The site on the N-terminal Sly1p-binding domain of syntaxin-5 posed a problem of mixed chemistry: a long helical surface where greasy side chains lay among charged and polar ones. The starting design, a 67-residue minibinder, laid its first helix along this surface, with its second helix alongside. All structures and binding effects here were computed, so experiments might show something different.

Target sequence: MSCRDRTQEFLSACKSLQSRQNGIQTNKPALRAVRQRSEFTLMAKRIGKDLSNTFAKLEKLTILAKRKSLFDDKAVEIEELTYIIKQDINSLNKQIAQLQDFVRAKGSQSGRHLQTHSNTIVVSLQSKLASMSNDFKSVLEVRTENLKQQRSRREQFSRAPVSALPLAPNHLGKSQAIQGALTDKA

Starting design: NDDEELKLILEILKGILSMEKSLLSLLEDIQEDDEDDEEIEEAIESIRRSIENMEETIERIEEIISQ

Structure prediction before any mutation:
């Protein structure tokens, strides 16, 4: 019973090694768990990359918003980048929610240890998004203060005495009519 | 003009507030599975403080716009 039994044992070990090298055997629970981890990891990596890209945009917006300029010459750039970052945050929120739904749908089938690890990663991504949202709020508070100061300066200048020659020298009596029709300054 | 951009900022912050409330709900769902996880508890407390701070900021901007 000697060589025949050892020959089959050797061939079985070779097939097992070859299957591990090829990476896939059909319909085994271990192969499904590996595939599910791979899908989760790809989703989480994509979200992490998009978070990093959005943080870089937020750094640029912070620099723009903190500029000290009387003419607000970057207003269009600030508004455009603000809109882009808003869209990025909304997209990240949806992706993280999808990742959590993926974990809940697979967690009841995959066991507790895998679900706990995946939940830790989801919580980390949620915390990063919340931190980014707080940084975005802070930058928008800086922008709000700058806009408030611009409005106050505009109001101060619209109250300044009007020159004696708004249209012709003899029309001084019409100055009480800083009328809505003269300017769109309020 | 300045009022239009302030209104845009306000709408963005209200959207972020709604998202933060959604994140809180998701964290609370995870907490039901891991009641003793200190990291989850810290994340929940952090987002609750952020929600309160956001509500205060929204109120201040609404006041600025209404002046």
């Amino acid at each position: 019973m000697s060589c025949r039994d050892r020959t089959q044992e050797f061939l079985s070990a070779c097939k097992s090694l070859q299957s591990r090298q090829n990476g896939i055997q059909t319909n085994k629970p271990a192969l499904r768990a590996v595939r599910q981890r791979s899908e989760f990891t790809l989703m989480a990596k994509r979200i992490g990359k998009d978070l990093s890209n959005t943080f870089a945009k937020l750094e640029k917006l912070t620099i723009l918003a903190k500029r000290k300029s009387l003419f607000d010459d970057k207003a269009v750039e600030i508004e455009e980048l603000t809109y882009i970052i808003k869209q990025d945050i909304n997209s990240l929120n949806k992706q993280i929610a999808q990742l959590q739904d993926f974990v809940r749908a697979k967690g009841s089938q995959s066991g507790r240890h895998l679900q706990t690890h995946s939940n830790t990663i989801v919580v980390s991504l949620q915390s990063k998004l919340a931190s980014m949202s707080n940084d975005f709020k802070s930058v928008l508070e800086v922008r709000t203060e700058n806009l408030k100061q611009q409005r106050s300066r505009r109001e101060q200048f619209s109250r300044a005495p009007v020159s004696a020659l708004p249209l012709a020298p003899n029309h001084l009596g019409k100055s009480q009519a800083i009328q809505g029709a003269l300017t769109d300054k309020a | 003009n300045d009022d239009e951009e302030l209104k845009l900022i306000l709408e963005i912050l209200k959207g972020i507030l709604s998202m933060e409330k959604s994140l809180l709900s998701l964290l609370e769902d995870i907490q039901e599975d891991d009641e003793d996880d200190e990291e989850i508890e810290e994340a929940i407390e952090s987002i609750r403080r952020s929600i309160e701070n956001m509500e205060e900021t929204i109120e201040r901007i609404e006041e600025i716009i209404s002046q």

In round 1, the I9L variant was predicted to be a far worse binder than the current lead, then the starting design. Binder Ile9, in the first helix, had packed against target Leu140 and Arg143, but leucine gave no reliable pose. Since the two are similar in size and greasiness, isoleucine's branching may have mattered.

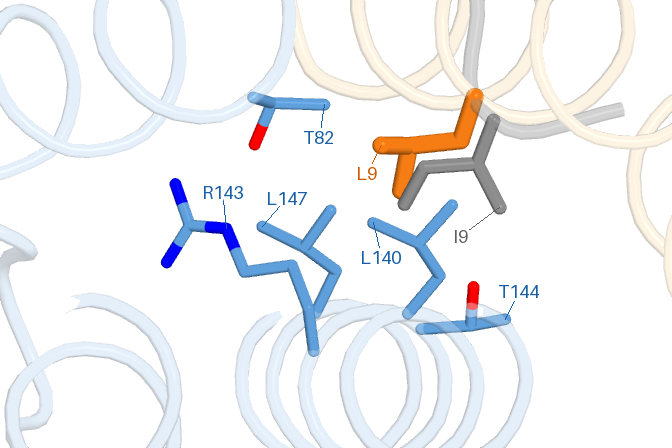
I9L near target Leu140, Arg143 and Leu147, with the old side chain gray, the new one orange and target residues blue. Here and below, any dashes link polar atoms that lie close in one sampled model; only those that persist from model to model count as bonds in the text.

In round 2, L6Q sharply lowered predicted binding. Binder Leu6 had rested on target Thr144 and Leu147, and with glutamine the binder could not be placed confidently. A polar amide was probably a poor cover for that patch.

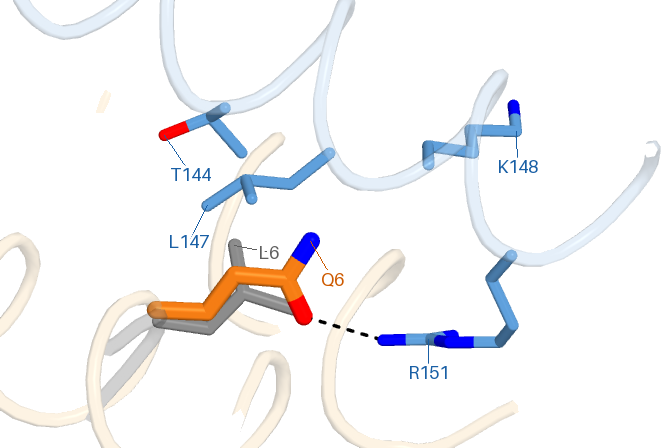
L6Q near target Thr144 and Leu147.

For predicted binding, E20N in round 3 was beneficial, and the variant became the current lead. Binder Glu20, midway along the first helix, had only grazed target Ser133, whereas Asn20 hydrogen-bonded to it. Binder Ile12, Ile16 and Leu23 also gained packing on target Leu140, Ser133 and Ala130, respectively. A shorter, neutral side chain may have let the helix settle closer.

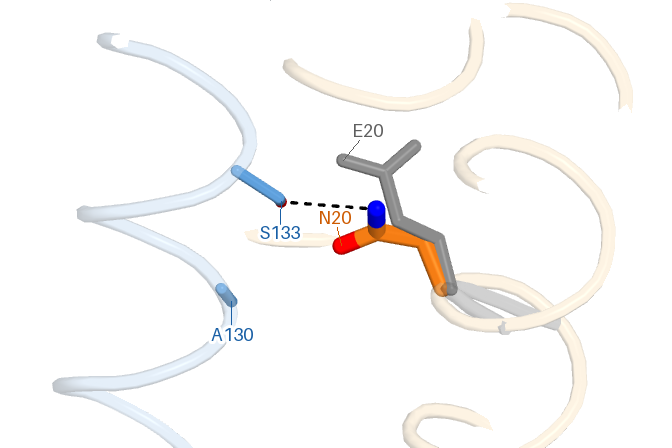
E20N beside target Ala130 and Ser133.

According to the prediction for round 4, the I12Q variant bound far worse than the current lead. Binder Ile12 had touched target Lys86, Phe136 and Leu140, and glutamine kept only the lysine. Losing the nonpolar partners likely explained the drop.

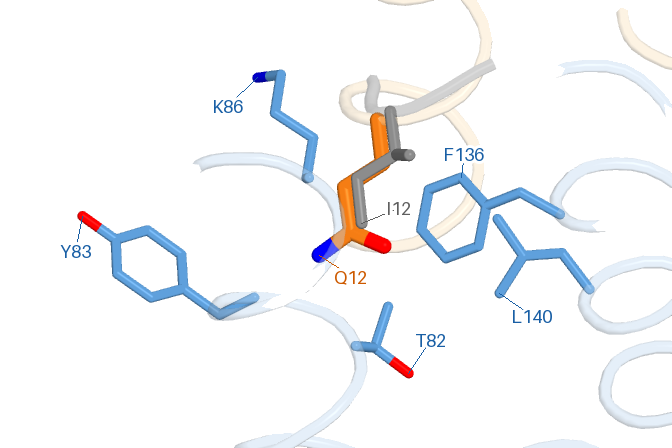
I12Q among target Lys86, Phe136 and Leu140.

The D2K mutant of round 5 looked like a wash in the model and was not kept. At the binder's N-terminal tip, Asp2 had formed a salt bridge with target Arg154. Lysine instead paired with target Asp72, packed on Leu147 and hydrogen-bonded to Gln150. With partners of both charges in reach, one pairing apparently replaced the other.

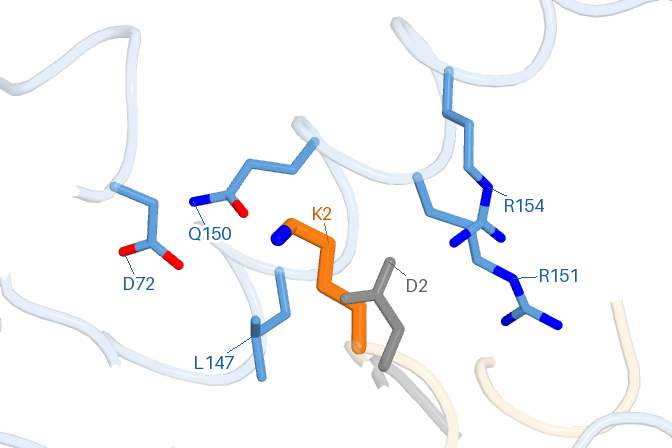
D2K near target Asp72, Gln150 and Arg154.

Round 6 combined D3E and M19Q, and the variant was predicted to be a much worse binder than the current lead. Binder Asp3 had paired with target Arg151, and binder Met19 had lain against target Ile89, Asn93 and Leu129. No dependable pose remained. Putting an amide in place of the nonpolar methionine was the larger chemical change, but neither mutation was tested alone.

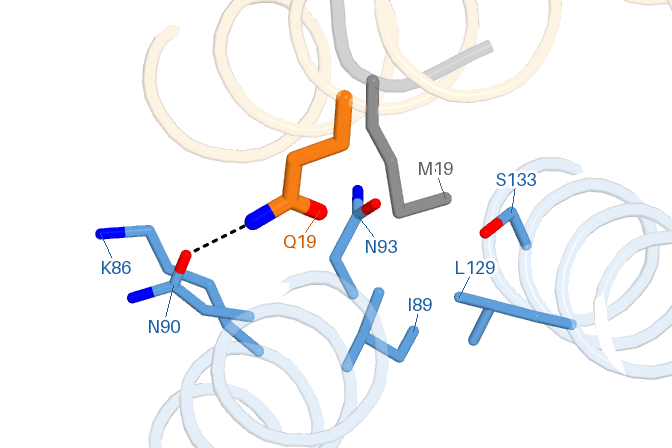
M19Q near target Ile89, Asn93 and Leu129.

In round 7, I40L lowered modelled binding. Both side chains, on the binder's second helix, packed against target Val123, though the salt bridge from binder Asp29 to target Arg104 disappeared. The local contacts did not explain the decline.

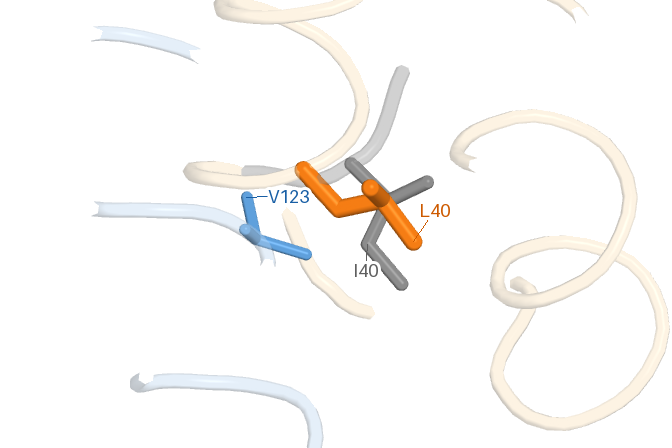
I40L beside target Val123.

T57A, in round 8, was beneficial for predicted binding and joined E20N in the current lead. Binder Thr57, in the second helix, had packed on target Lys137 and Glu141 and hydrogen-bonded to the latter. Alanine kept the packing without that bond. The pose shifted: binder Glu5 moved away from target Asp72 and Glu79 and paired with Lys74, while binder Asp2 lost its salt bridge. Alanine's small size and helix preference may have outweighed the lost bonds.

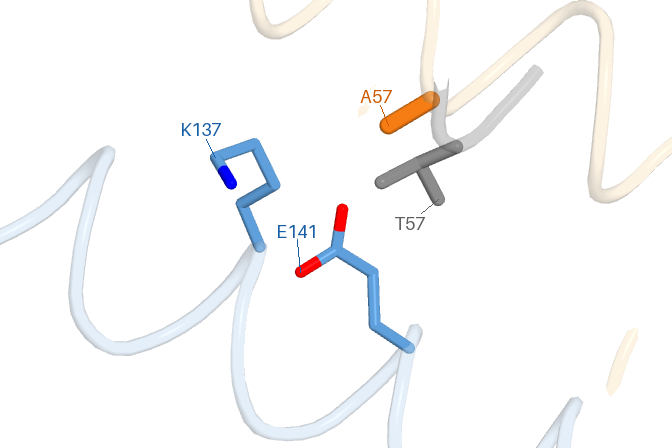
T57A beside target Lys137 and Glu141.

By the prediction for round 9, the I16L variant bound about as well as the current lead, which stayed in place. In the middle of the binder's first helix, Ile16 had contacted target Met132, Ser133 and Phe136. Leucine kept Phe136 and exchanged the others for target Leu58 and Ile89, seemingly an even trade.

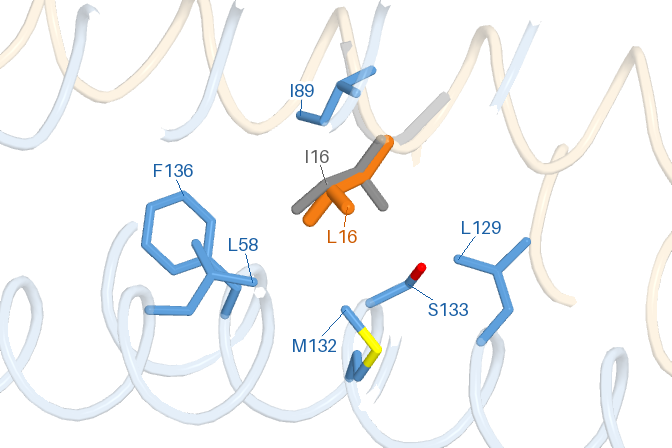
I16L among target Leu58, Ile89, Met132, Ser133 and Phe136.

Round 10 paired I16L with L26G, and the mutant looked like an improvement in the model, so both were carried forward. Binder Leu16 packed on target Ile89, Ser133 and Phe136. Binder Leu26, late in the first helix, had lain against target Leu99, Gln100, Val103 and Val122, while glycine made only a backbone hydrogen bond to Gln100. The pose shifted, bringing binder Ile9 onto target Arg143 and binder Glu5 onto target Leu147.

Because I16L alone had been neutral, the gain pointed to L26G or to the combination. Glycine usually destabilizes a helix, but removing bulk here may have allowed a better overall seating.

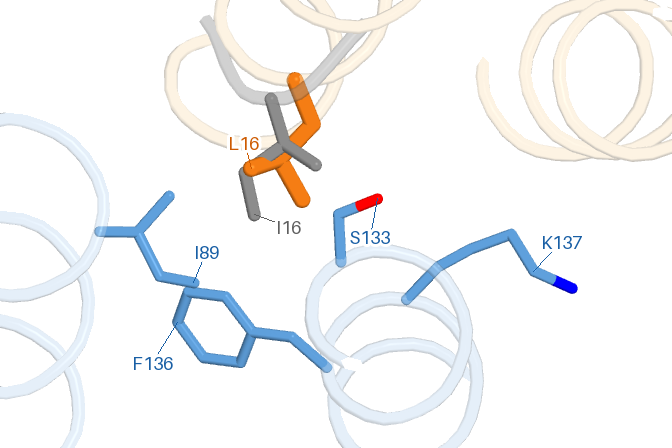
I16L near target Ile89, Ser133 and Phe136, with the old binder laid onto the new pose.

In round 11, the L6N variant was a worse predicted binder than the current lead. Asparagine scarcely reached target Thr144 and Leu147, which binder Leu6 had covered, and binder Ile64 lost its contacts with target Lys148 and Arg151. As with glutamine, a polar replacement seemed unable to hold this end down.

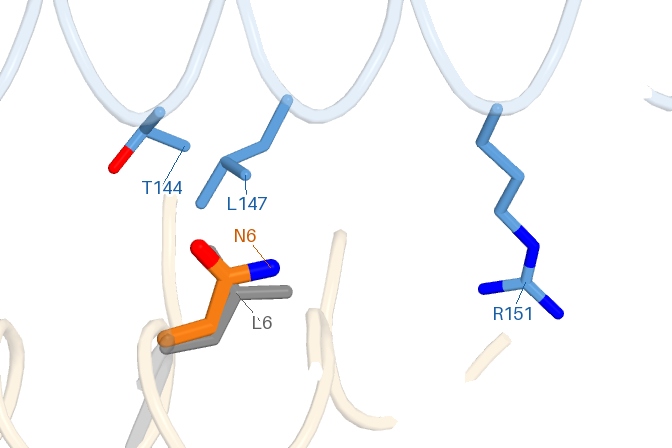
L6N near target Thr144, Leu147 and Arg151.

In round 12, E5Y and M54L together lowered predicted binding. Binder Glu5 had formed a salt bridge with target Arg143, despite lying near the like-charged Glu79. Tyrosine packed on target Glu79, Thr82, Arg143 and Leu147 and hydrogen-bonded to Thr82, but the bridge was gone and binder Ile9 left the arginine. Binder Leu54 touched target Lys137 just as methionine had. The contacts cast suspicion on the tyrosine, without separating the two mutations.

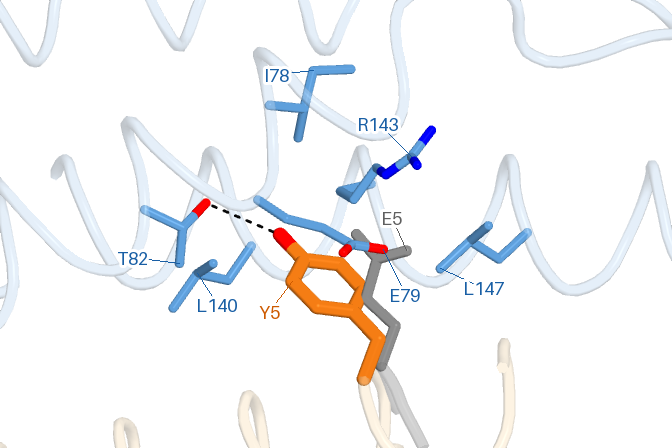
E5Y among target Glu79, Thr82, Arg143 and Leu147.

For modelled binding, D2R in round 13 was inconsequential and was not adopted. Binder Asp2, again paired with target Arg154 in the current lead, gave way to an arginine that packed on target Leu147 and sat near the like-charged Arg154. Together with D2K, this suggested that charge mattered little at this tip.

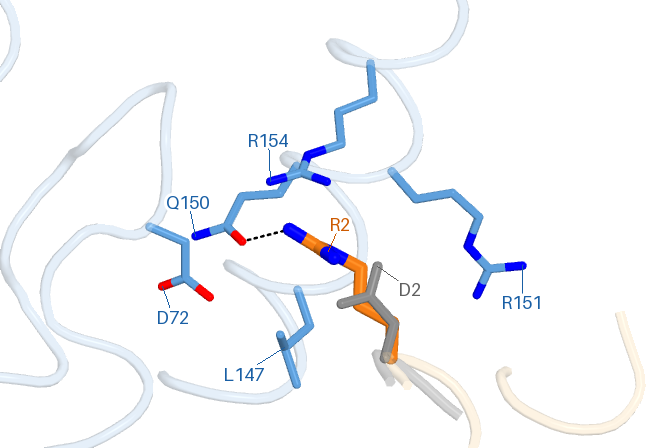
D2R near target Leu147 and Arg154.

Round 14 brought E5H and G26Y, and according to the prediction the variant bound far worse than the current lead. Histidine at binder position 5 gave up target Arg143 and Leu147 for Phe71 and Ala75. Tyrosine at binder position 26 replaced the backbone hydrogen bond with packing on target Leu99, Gln100, Val103 and Val122, the old leucine's partners. The pose shifted, and binder Ile9, Ile12 and Leu23 lost target Arg143, Leu140 and Ala130, respectively. Either the missing salt bridge or the restored bulk could have been responsible.

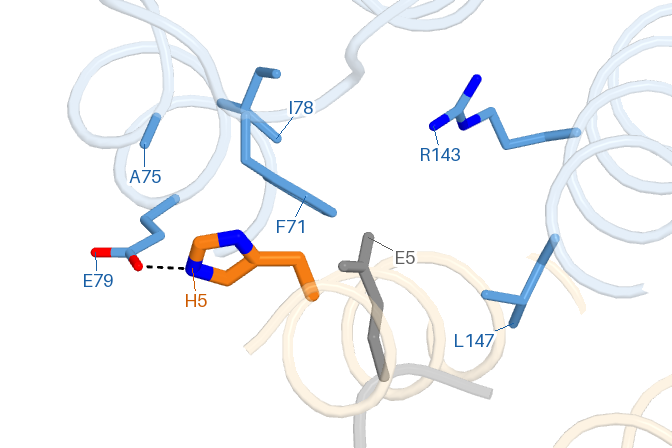
E5H near target Phe71, Ala75 and Arg143.

The L23F mutant of round 15 looked about even in the prediction and was left behind. Binder Leu23 had packed on target Gln126, Leu129 and Ala130, and phenylalanine exchanged Ala130 for Asn93. Binder Glu11 gained a salt bridge to target Lys86, while binder Ile30 lost target Asn119 and Val123. The ring apparently fitted, with gains and losses cancelling.

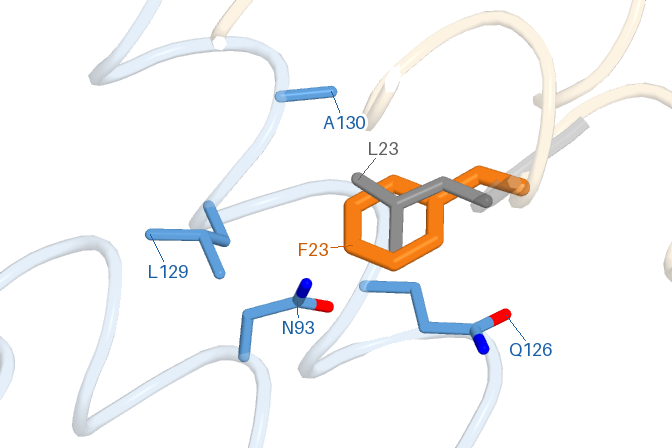
L23F among target Asn93, Gln126, Leu129 and Ala130.

In round 16, the N20Y variant was predicted to be a worse binder than the current lead. Binder Asn20's hydrogen bond to target Ser133 vanished, and in a shifted pose the tyrosine lay against target Gly48 and Leu51. Binder Leu16 also lost target Ser133 and Phe136. The ring was probably too large for a spot that had preferred asparagine to glutamate.

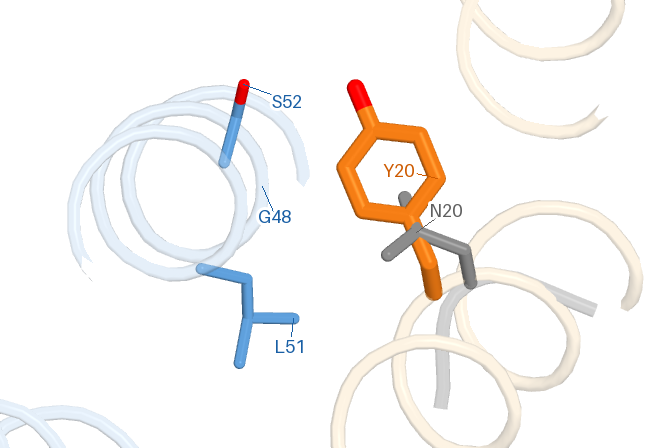
N20Y near target Gly48 and Leu51, with the old binder laid onto the new pose.

In round 17, D29Q and I64V together kept predicted binding steady and were not retained. Binder Asp29 had paired with target Arg104, which glutamine merely brushed. On the second helix, binder Val64 preserved isoleucine's packing on target Lys148 and its backbone hydrogen bond to Arg151. The salt bridge thus seemed dispensable, at least alongside the valine.

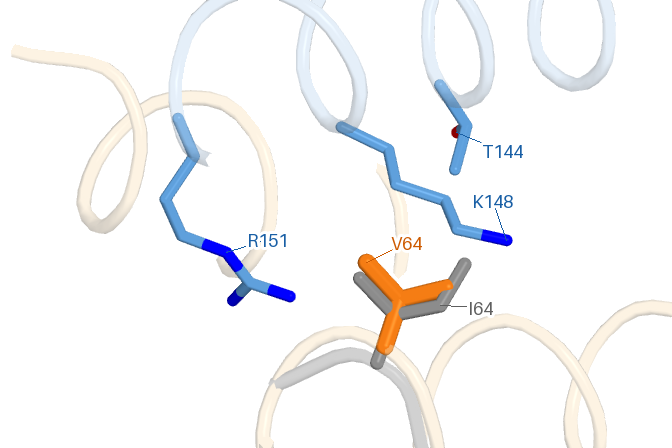
I64V near target Lys148 and Arg151.

The best design overall was the lead from round 10, carrying I16L, E20N, L26G and T57A. It was predicted to bind far better than the starting design, with a confidently modelled interface.

Final design: NDDEELKLILEILKGLLSMNKSLLSGLEDIQEDDEDDEEIEEAIESIRRSIENMEEAIERIEEIISQ

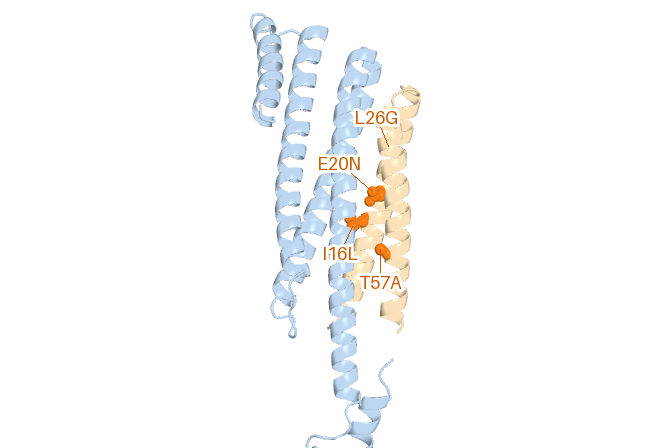
The whole final complex, with the target pale blue, the binder pale orange and side chains that differ from the start as orange spheres.

The predictions favored a nonpolar stripe along the binder's first helix: Leu6 on target Thr144 and Leu147, Ile9 on target Leu140 and Arg143, and Ile12 on target Phe136 and Leu140. Amides at binder positions 6 and 12 were costly, as was even leucine at 9 or 40. Binder position 16 accepted isoleucine or leucine, and 23 accepted leucine or phenylalanine. Binder Met19 and Glu5 seemed worth keeping, although they were only changed alongside other residues.

Elsewhere the predictions favored compact residues on the binder: asparagine at 20 to hydrogen-bond with target Ser133, alanine at 57 against target Lys137 and Glu141, and glycine at 26, in the company of Leu16, beside target Gln100. Tyrosine at 20 was disfavored, and variants with rings at 5 or 26 also fell behind. The outlying salt bridges from binder positions 2 and 29 appeared to matter little. What this target seemed to want was well-fitted hydrophobic packing, with neighboring side chains small enough to let it seat.